The target is a YlxR family protein from Bacillota.

Target sequence: MKPRKIPMRKCVVSQQLYPKKELTRIVRQGDGTVAIDPSGRLNGRGAYISLNPELALKAKKSKVFERQLEVSIPDSFYDELFAYLEHKKARSLLGL

Starting nanobody, numbered sequentially along the chain: EVQLVESGGGLVQAGGSLRLSCAASGFTVSSAISYWYRQAPGKEREWVAAIIRSGRTFYADSVKGRFTISRDNSKNTVYLQMNSLKPEDTAVYYCNVVDFLSGLSYNRYWGQGTQVTVSS

Backbone model:
Amino acid sequence: MKPRKIPMRKCVVSQQLYPKKELTRIVRQGDGTVAIDPSGRLNGRGAYISLNPELALKAKKSKVFERQLEVSIPDSFYDELFAYLEHKKARSLLGL
Amino acid sequence: EVQLVESGGGLVQAGGSLRLSCAASGFTVSSAISYWYRQAPGKEREWVAAIIRSGRTFYADSVKGRFTISRDNSKNTVYLQMNSLKPEDTAVYYCNVVDFLSGLSYNRYWGQGTQVTVSS
Repeated sequence: MKPRKIPMRKCVVSQQLYPKKELTRIVRQGDGTVAIDPSGRLNGRGAYISLNPELALKAKKSKVFERQLEVSIPDSFYDELFAYLEHKKARSLLGL
Repeated sequence: EVQLVESGGGLVQAGGSLRLSCAASGFTVSSAISYWYRQAPGKEREWVAAIIRSGRTFYADSVKGRFTISRDNSKNTVYLQMNSLKPEDTAVYYCNVVDFLSGLSYNRYWGQGTQVTVSS
């Protein structure tokens, strides 16, 4: 029986590898806005962050997404990301 | 001293409505992220809704379109309007707040909870 290969992606904040399903993609869209991309299907330059909500605070301070995506990111996006990651982490712990 | 006091729970028939209140003291709700969570007997606590500092709102899929989170800054209070209630909404509902500090830290506060029971 062959083991299944699990796709791995890097969290740009922690620089550690995670299974893709444990990551959240954020994307700079064609109009220059940044959005959370739960499906991974939005068009644009993307970056991944793992499920730890505190990484949203770290990303805000370090500006890593602004450098990676070459765009200015409003403070309200980081609040949105924090709330989203907390929700996603809670669902992951329940096996959802 | 920070306090969060929930109220407005009770027994209601399916299809009915309730409005929960979370009165805050010791911090300003407009400067924090506020959440509603719920916990049914024998289940894990579940995220329900959030309102962030800009006033933008987010909802769990199971309540979207039926529940509305809001805040009244003059009363320092967060609300959850619950419409079209279903028996599966039966739970203790908790107010939760994240108050950001300087740097990378924050404080998280929980209310005591208010019981919502939806009968069929």

Every structure and binding effect described here is a computational prediction, not a measurement.

## Round 1: Y35 and S54

With Y35→K + S54→T, the predicted interface was far worse than that of the parent sequence, here the starting nanobody. In CDR1, Y35 had rested on target A83 and hydrogen-bonded to E86, while S54 in CDR2 only grazed target S76. The variant could not be placed reliably. Losing the ring against A83 may have mattered, but the two substitutions were not separated.

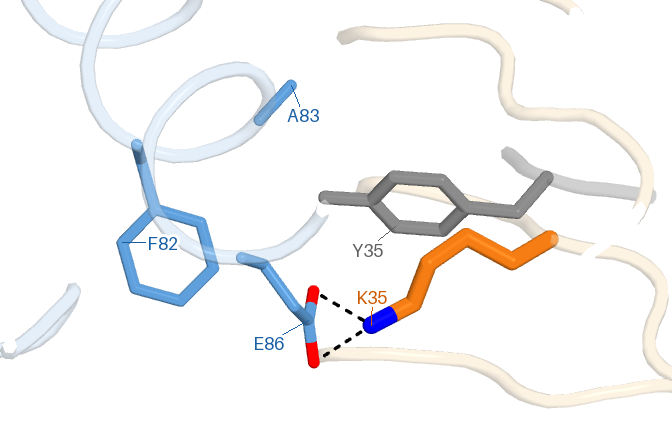
Y35→K near target F82, A83 and E86, with the old side chain gray, the new one orange and target residues blue. In every panel, a dashed line is a polar contact in that particular model; only those that persist from model to model count as bonds in the text.

## Round 2: R53 and L104

By the model's reckoning, R53→H + L104→W made a much weaker binder, with no dependable pose. R53 in CDR2 had formed a salt bridge with target D79, despite lying near the like charge of K60. L104 in CDR3 had touched target L57, K58 and K61. Shorter, mostly neutral histidine would struggle to keep that bridge, and tryptophan may have been too bulky.

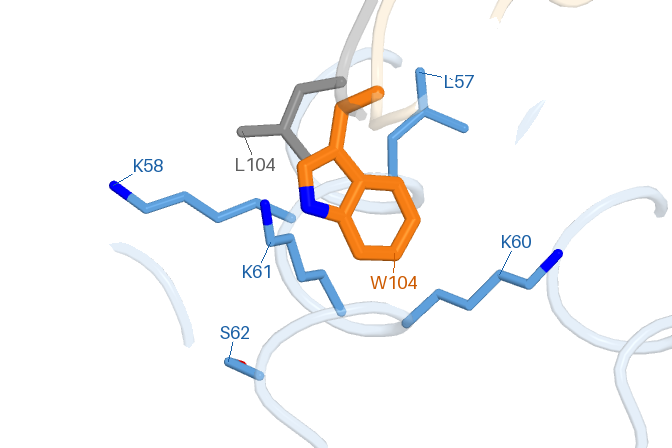
L104→W, laid onto the parent's pose, near target L57, K58, K60, K61 and S62.

## Round 3: F100 and Y106

For F100→L + Y106→N, the predicted strength of binding shrank. Both CDR3 rings had lain against the target's hydrophobic L57 and F82, with Y106 also reaching E54. No trustworthy pose emerged, but small, polar asparagine seems a poor cover for such a patch.

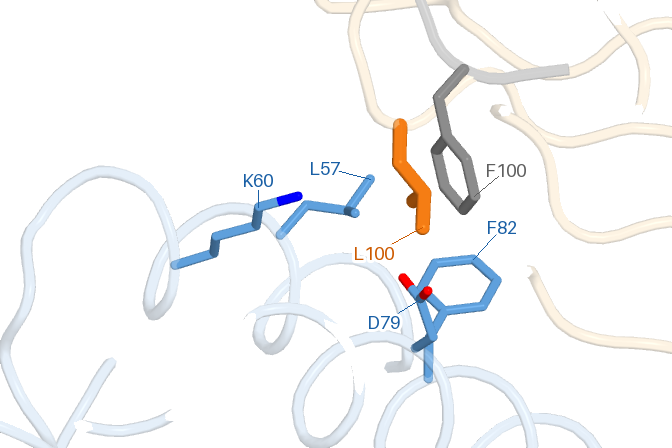
F100→L near target L57, K60, D79 and F82.

## Round 4: F58 and Y106

Bearing F58→L + Y106→N, the nanobody was predicted to bind less strongly, and its placement was again uncertain. F58 in CDR2 had leaned on target E80. Since this round and the previous one shared Y106→N, suspicion fell on the loss of the tyrosine ring, although that substitution was not tested alone.

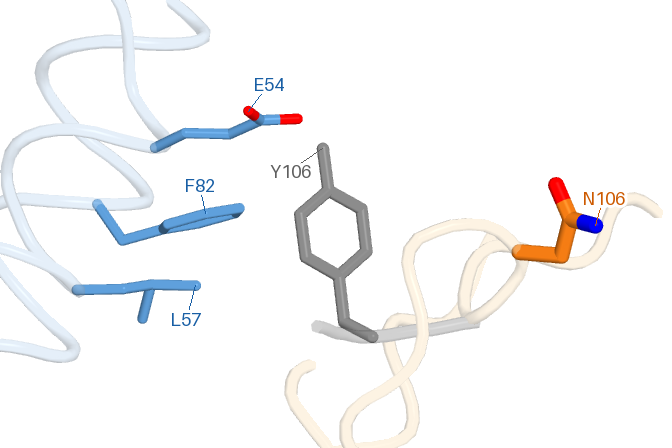
Y106→N, laid onto the parent's pose, near target E54, L57 and F82.

## Round 5: Y35 and R56

Swapping in Y35→F + R56→K gave a stronger predicted binder. F35 gave up the hydrogen bond to target E86 but packed against both it and A83. In CDR2, K56 kept the salt bridge that arginine had made with target E80. Ring and charge both survived, suggesting that the hydroxyl was dispensable, though the contacts do not clearly explain the gain. This variant became the parent sequence.

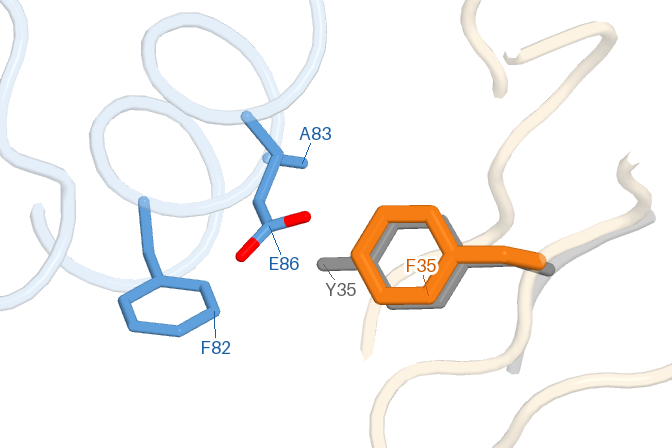
Y35→F near target F82, A83 and E86.

## Round 6: I52 and F100

The modelled interface for I52→N + F100→R was far worse than the parent's. I52 in CDR2 had nestled against target D79 and E80, and F100 against L57 and F82. With no reliable pose, the cause is an inference: asparagine offers less nonpolar surface, and arginine would bring a charge to a hydrophobic patch close to target K60.

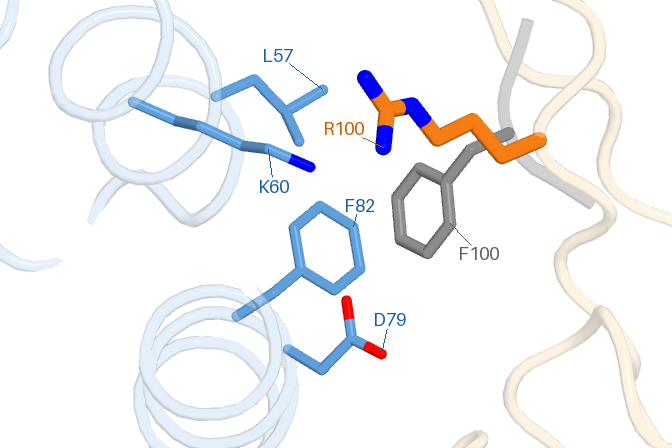
F100→R, laid onto the parent's pose, near target L57, K60, D79 and F82.

## Round 7: I52 and R53

The model rated I52→M + R53→Q a much weaker binder and found no convincing placement for it. Methionine kept position 52 hydrophobic, if more flexible, beside target D79 and E80. Neutral glutamine, however, cannot make R53's salt bridge to D79. As in round 2, removing that arginine accompanied a large drop, which hints that its charge mattered.

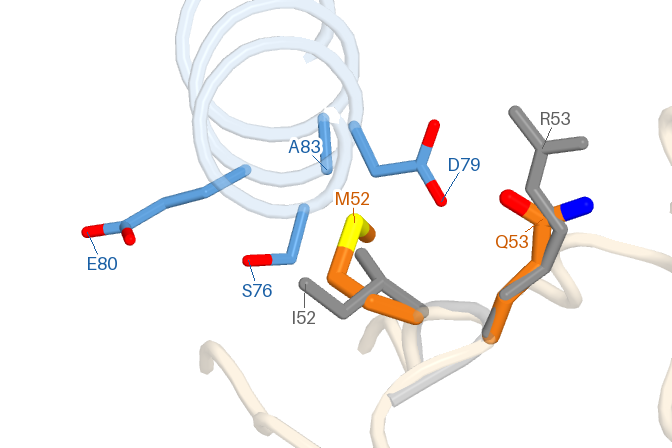
I52→M + R53→Q, laid onto the parent's pose, near target S76, D79, E80 and A83.

## Round 8: G103 and R108

With G103→S + R108→H, both in CDR3, predicted binding grew stronger. Glycine had made no lasting contact, whereas S103 brushed target L57 and K61. H108 replaced a salt bridge to target E86 with a hydrogen bond and packing.

Elsewhere, binder R53 gained packing and a backbone hydrogen bond with target D79, while binder Y37 and Y106 lost hydrogen bonds to E86 and E54, respectively. The benefit may have come from this wider resettling. Both substitutions were carried forward.

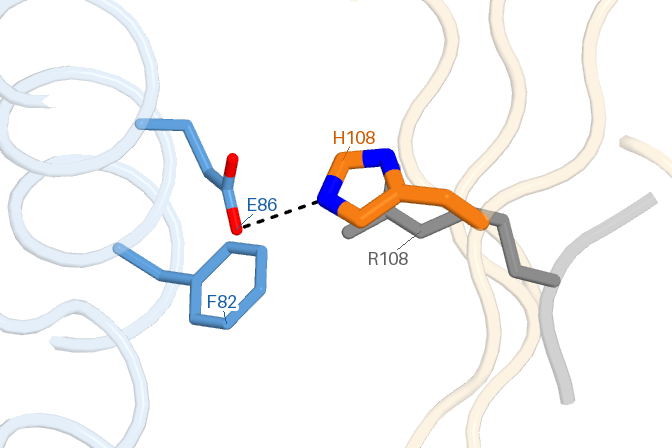
R108→H near target F82 and E86.

## Round 9: F58 and D99

Carrying F58→L + D99→L, the nanobody was expected to bind more strongly. L58 kept phenylalanine's contact with target E80 and added A83. Binder K56 gained packing against E80, while R53 lost its packing against D79.

Position 99 in CDR3 had no consistent target contact before or after, so any effect there was probably indirect. The pair entered the parent sequence, and the result further implicated Y106→N, rather than F58→L, in round 4.

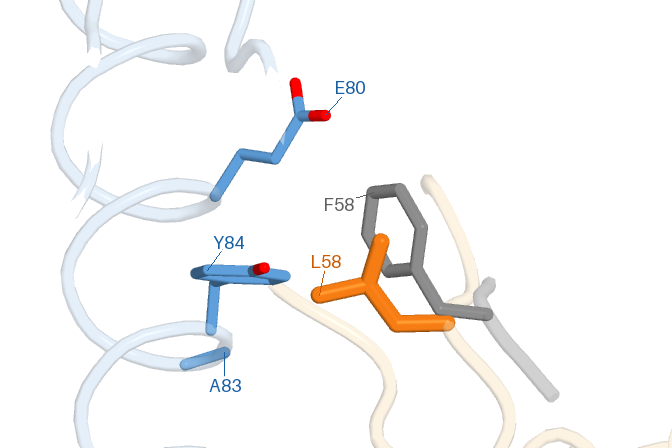
F58→L near target E80, A83 and Y84.

## Round 10: F35 and L104

Putting in F35→R + L104→M left predicted binding about the same. R35 traded packing on target A83 and E86 for a salt bridge with E86, and position 104 shifted from target K58 and K61 to L57 and K58. Binder I33 lost touch with target F82, and K56 lost its packing on E80.

The new bridge may have offset these losses. Positive charge at 35 was evidently tolerable here, so charge alone is unlikely to explain round 1. The parent was kept.

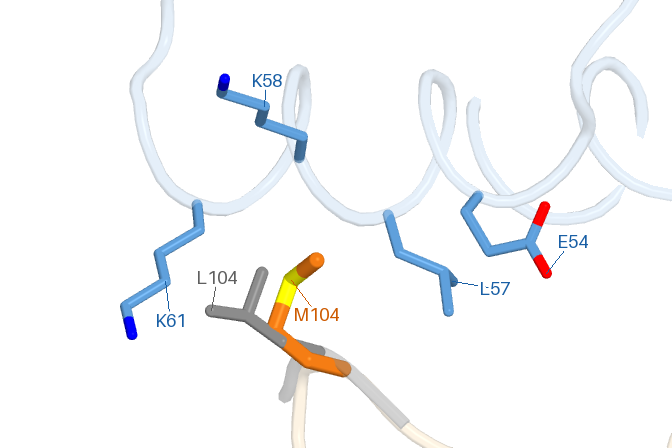
L104→M near target E54, L57, K58 and K61.

## Round 11: L58 and Y106

The computed interface for L58→W + Y106→F was worse than the parent's. F106 retained tyrosine's packing against target E54, L57 and F82, but W58 touched only E80, giving up A83. Binder F35 and K56 also lost packing against E86 and E80, respectively. The large tryptophan may have disturbed the fit, though a role for tyrosine's hydroxyl cannot be excluded.

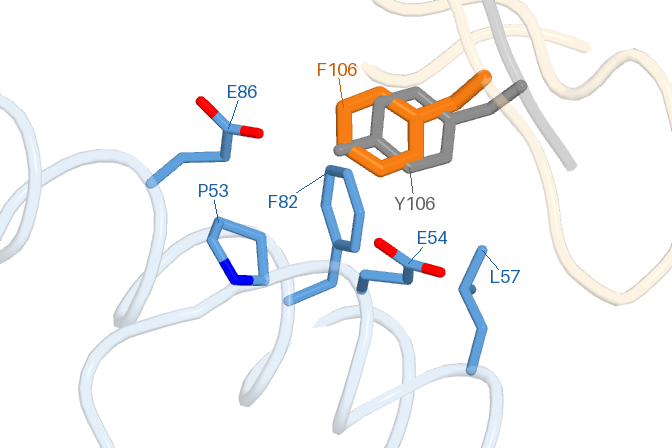
Y106→F near target P53, E54, L57, F82 and E86.

## Round 12: I52 and L58

According to the model, I52→L + L58→M bound about as well as the parent, which stayed in place. L52 preserved the contacts with target D79 and E80, and M58 added Y84 to E80 and A83. Binder R53 lost its backbone hydrogen bond to D79. Both positions seemed to accept a similar aliphatic side chain, but the extra contact brought no net gain.

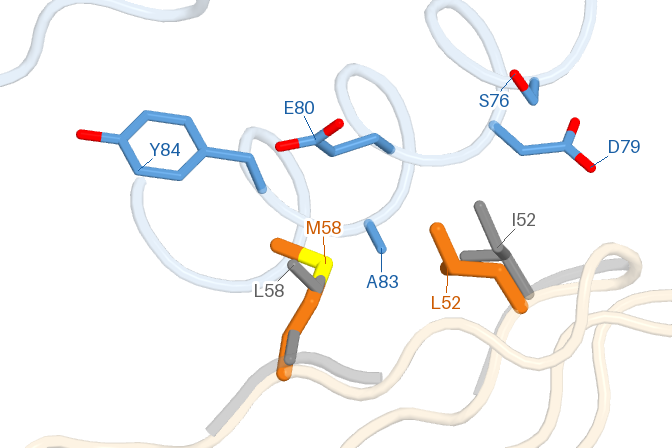
I52→L + L58→M near target S76, D79, E80, A83 and Y84.

## Round 13: I33 and K56

For I33→V + K56→L, the expected strength of binding fell. I33 in CDR1 had fitted against target D79 and F82, whereas the shorter valine only skimmed D79 and A83. L56 still touched target E80 but could not form lysine's salt bridge. Lost packing, lost charge pairing or both could account for the decline.

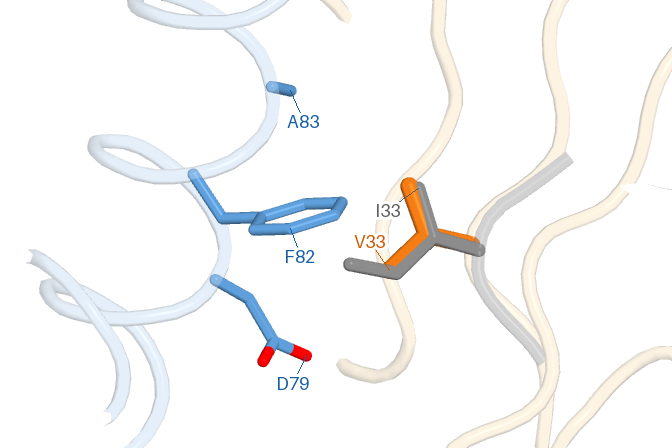
I33→V near target D79, F82 and A83.

## Round 14: I33 and Y106

Bearing I33→K + Y106→N, the nanobody was predicted to bind far less strongly and had no credible pose. Both original side chains had covered target F82, with I33 also touching D79 and Y106 touching E54 and L57. Lysine might in principle pair with D79, but two polar replacements probably left F82 without suitable partners.

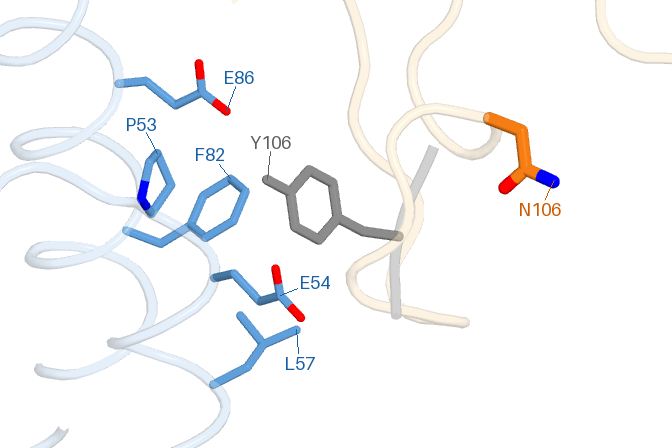
Y106→N, laid onto the parent's pose, near target P53, E54, L57, F82 and E86.

## Round 15: I33 and H108

Introducing I33→N + H108→R produced a much weaker predicted binder that could not be positioned with confidence. H108 had hydrogen-bonded to target E86, but arginine there had supported a bound pose in earlier parents. That makes I33→N the likelier cause, since asparagine resembles isoleucine in size but lacks its nonpolar surface for target F82.

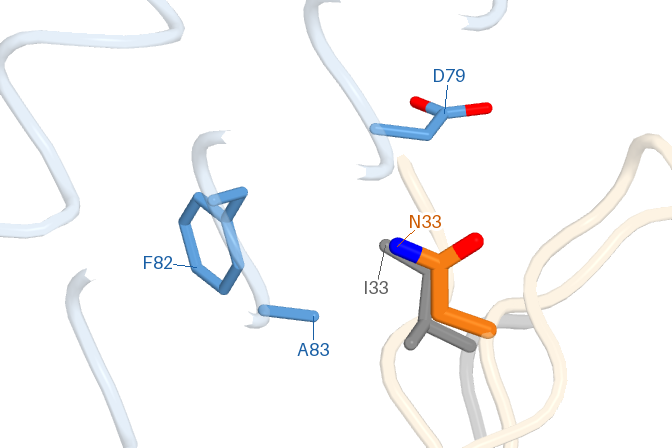
I33→N near target D79, F82 and A83.

## Round 16: F100 and L104

With F100→T + L104→G, the modelled interface was about equal to the parent's. F100 had packed against target L57 and F82, and L104 against K58 and K61, yet neither replacement held a contact. Meanwhile, binder F35 picked up target F82 and framework W47 picked up E86, perhaps compensating.

Neither large side chain therefore appeared essential, so the losses in rounds 2, 3 and 6 probably reflected the particular replacements or their accompanying substitutions. The parent was retained.

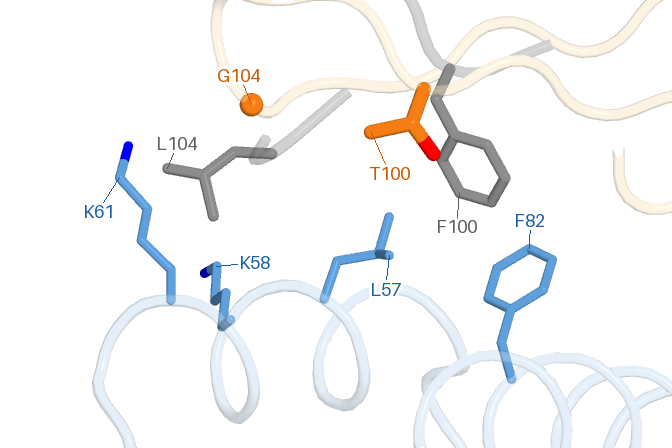
F100→T + L104→G near target L57, K58, K61 and F82.

## Round 17: F35 and S103

In the model's estimate, F35→Y + S103→D was about as good a binder as the parent and did not replace it. Y35 stayed against target A83 and exchanged packing on E86 for the original hydrogen bond. Like serine, D103 only grazed target L57 and K61, forming no salt bridge with the lysine. The two rings at 35 looked interchangeable here, a reason not to credit round 5 to Y35→F alone.

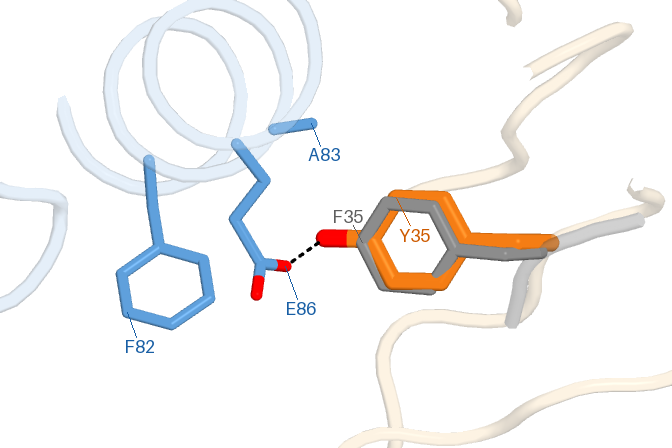
F35→Y near target F82, A83 and E86.

## What the predictions favor

The best design came from round 9 and carried Y35→F + R56→K + F58→L + D99→L + G103→S + R108→H. It was predicted to bind far better than the starting nanobody, with moderate confidence in the interface.

Final sequence: EVQLVESGGGLVQAGGSLRLSCAASGFTVSSAISFWYRQAPGKEREWVAAIIRSGKTLYADSVKGRFTISRDNSKNTVYLQMNSLKPEDTAVYYCNVVLFLSSLSYNHYWGQGTQVTVSS

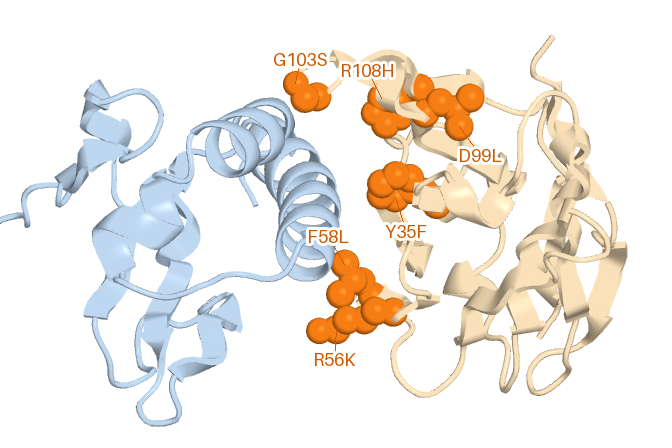
The final complex, with the target pale blue, the binder pale orange and side chains that differ from the start as orange spheres.

The predictions favor hydrophobic cover for the target's helical patch at L57 and F82. Binder I33 and V98 met F82, while Y106 and the more replaceable F100 spanned both residues. Isoleucine at 33 and tyrosine at 106 are the safest choices, as every variant that changed either fared worse, though always alongside another substitution.

The acidic target residues D79 and E80 appear to want positive partners, arginine at binder position 53 and lysine or arginine at 56. Nearby, medium-sized aliphatic side chains suited 52 (isoleucine or leucine) and 58 (leucine or methionine). Target E86 accepted histidine at 108 and phenylalanine, tyrosine or arginine at 35. Framework W47 and E44, never varied, extended the interface to target H87 and L94, while positions 103 and 104 allowed some latitude.

The main things to avoid are small or polar side chains at binder position 33, asparagine at 106 and loss of the positive charges at 53 and 56. Tryptophan at 58 or 104, lysine at 35, asparagine at 52 and arginine at 100 also merit caution, although each was tried only as half of a pair.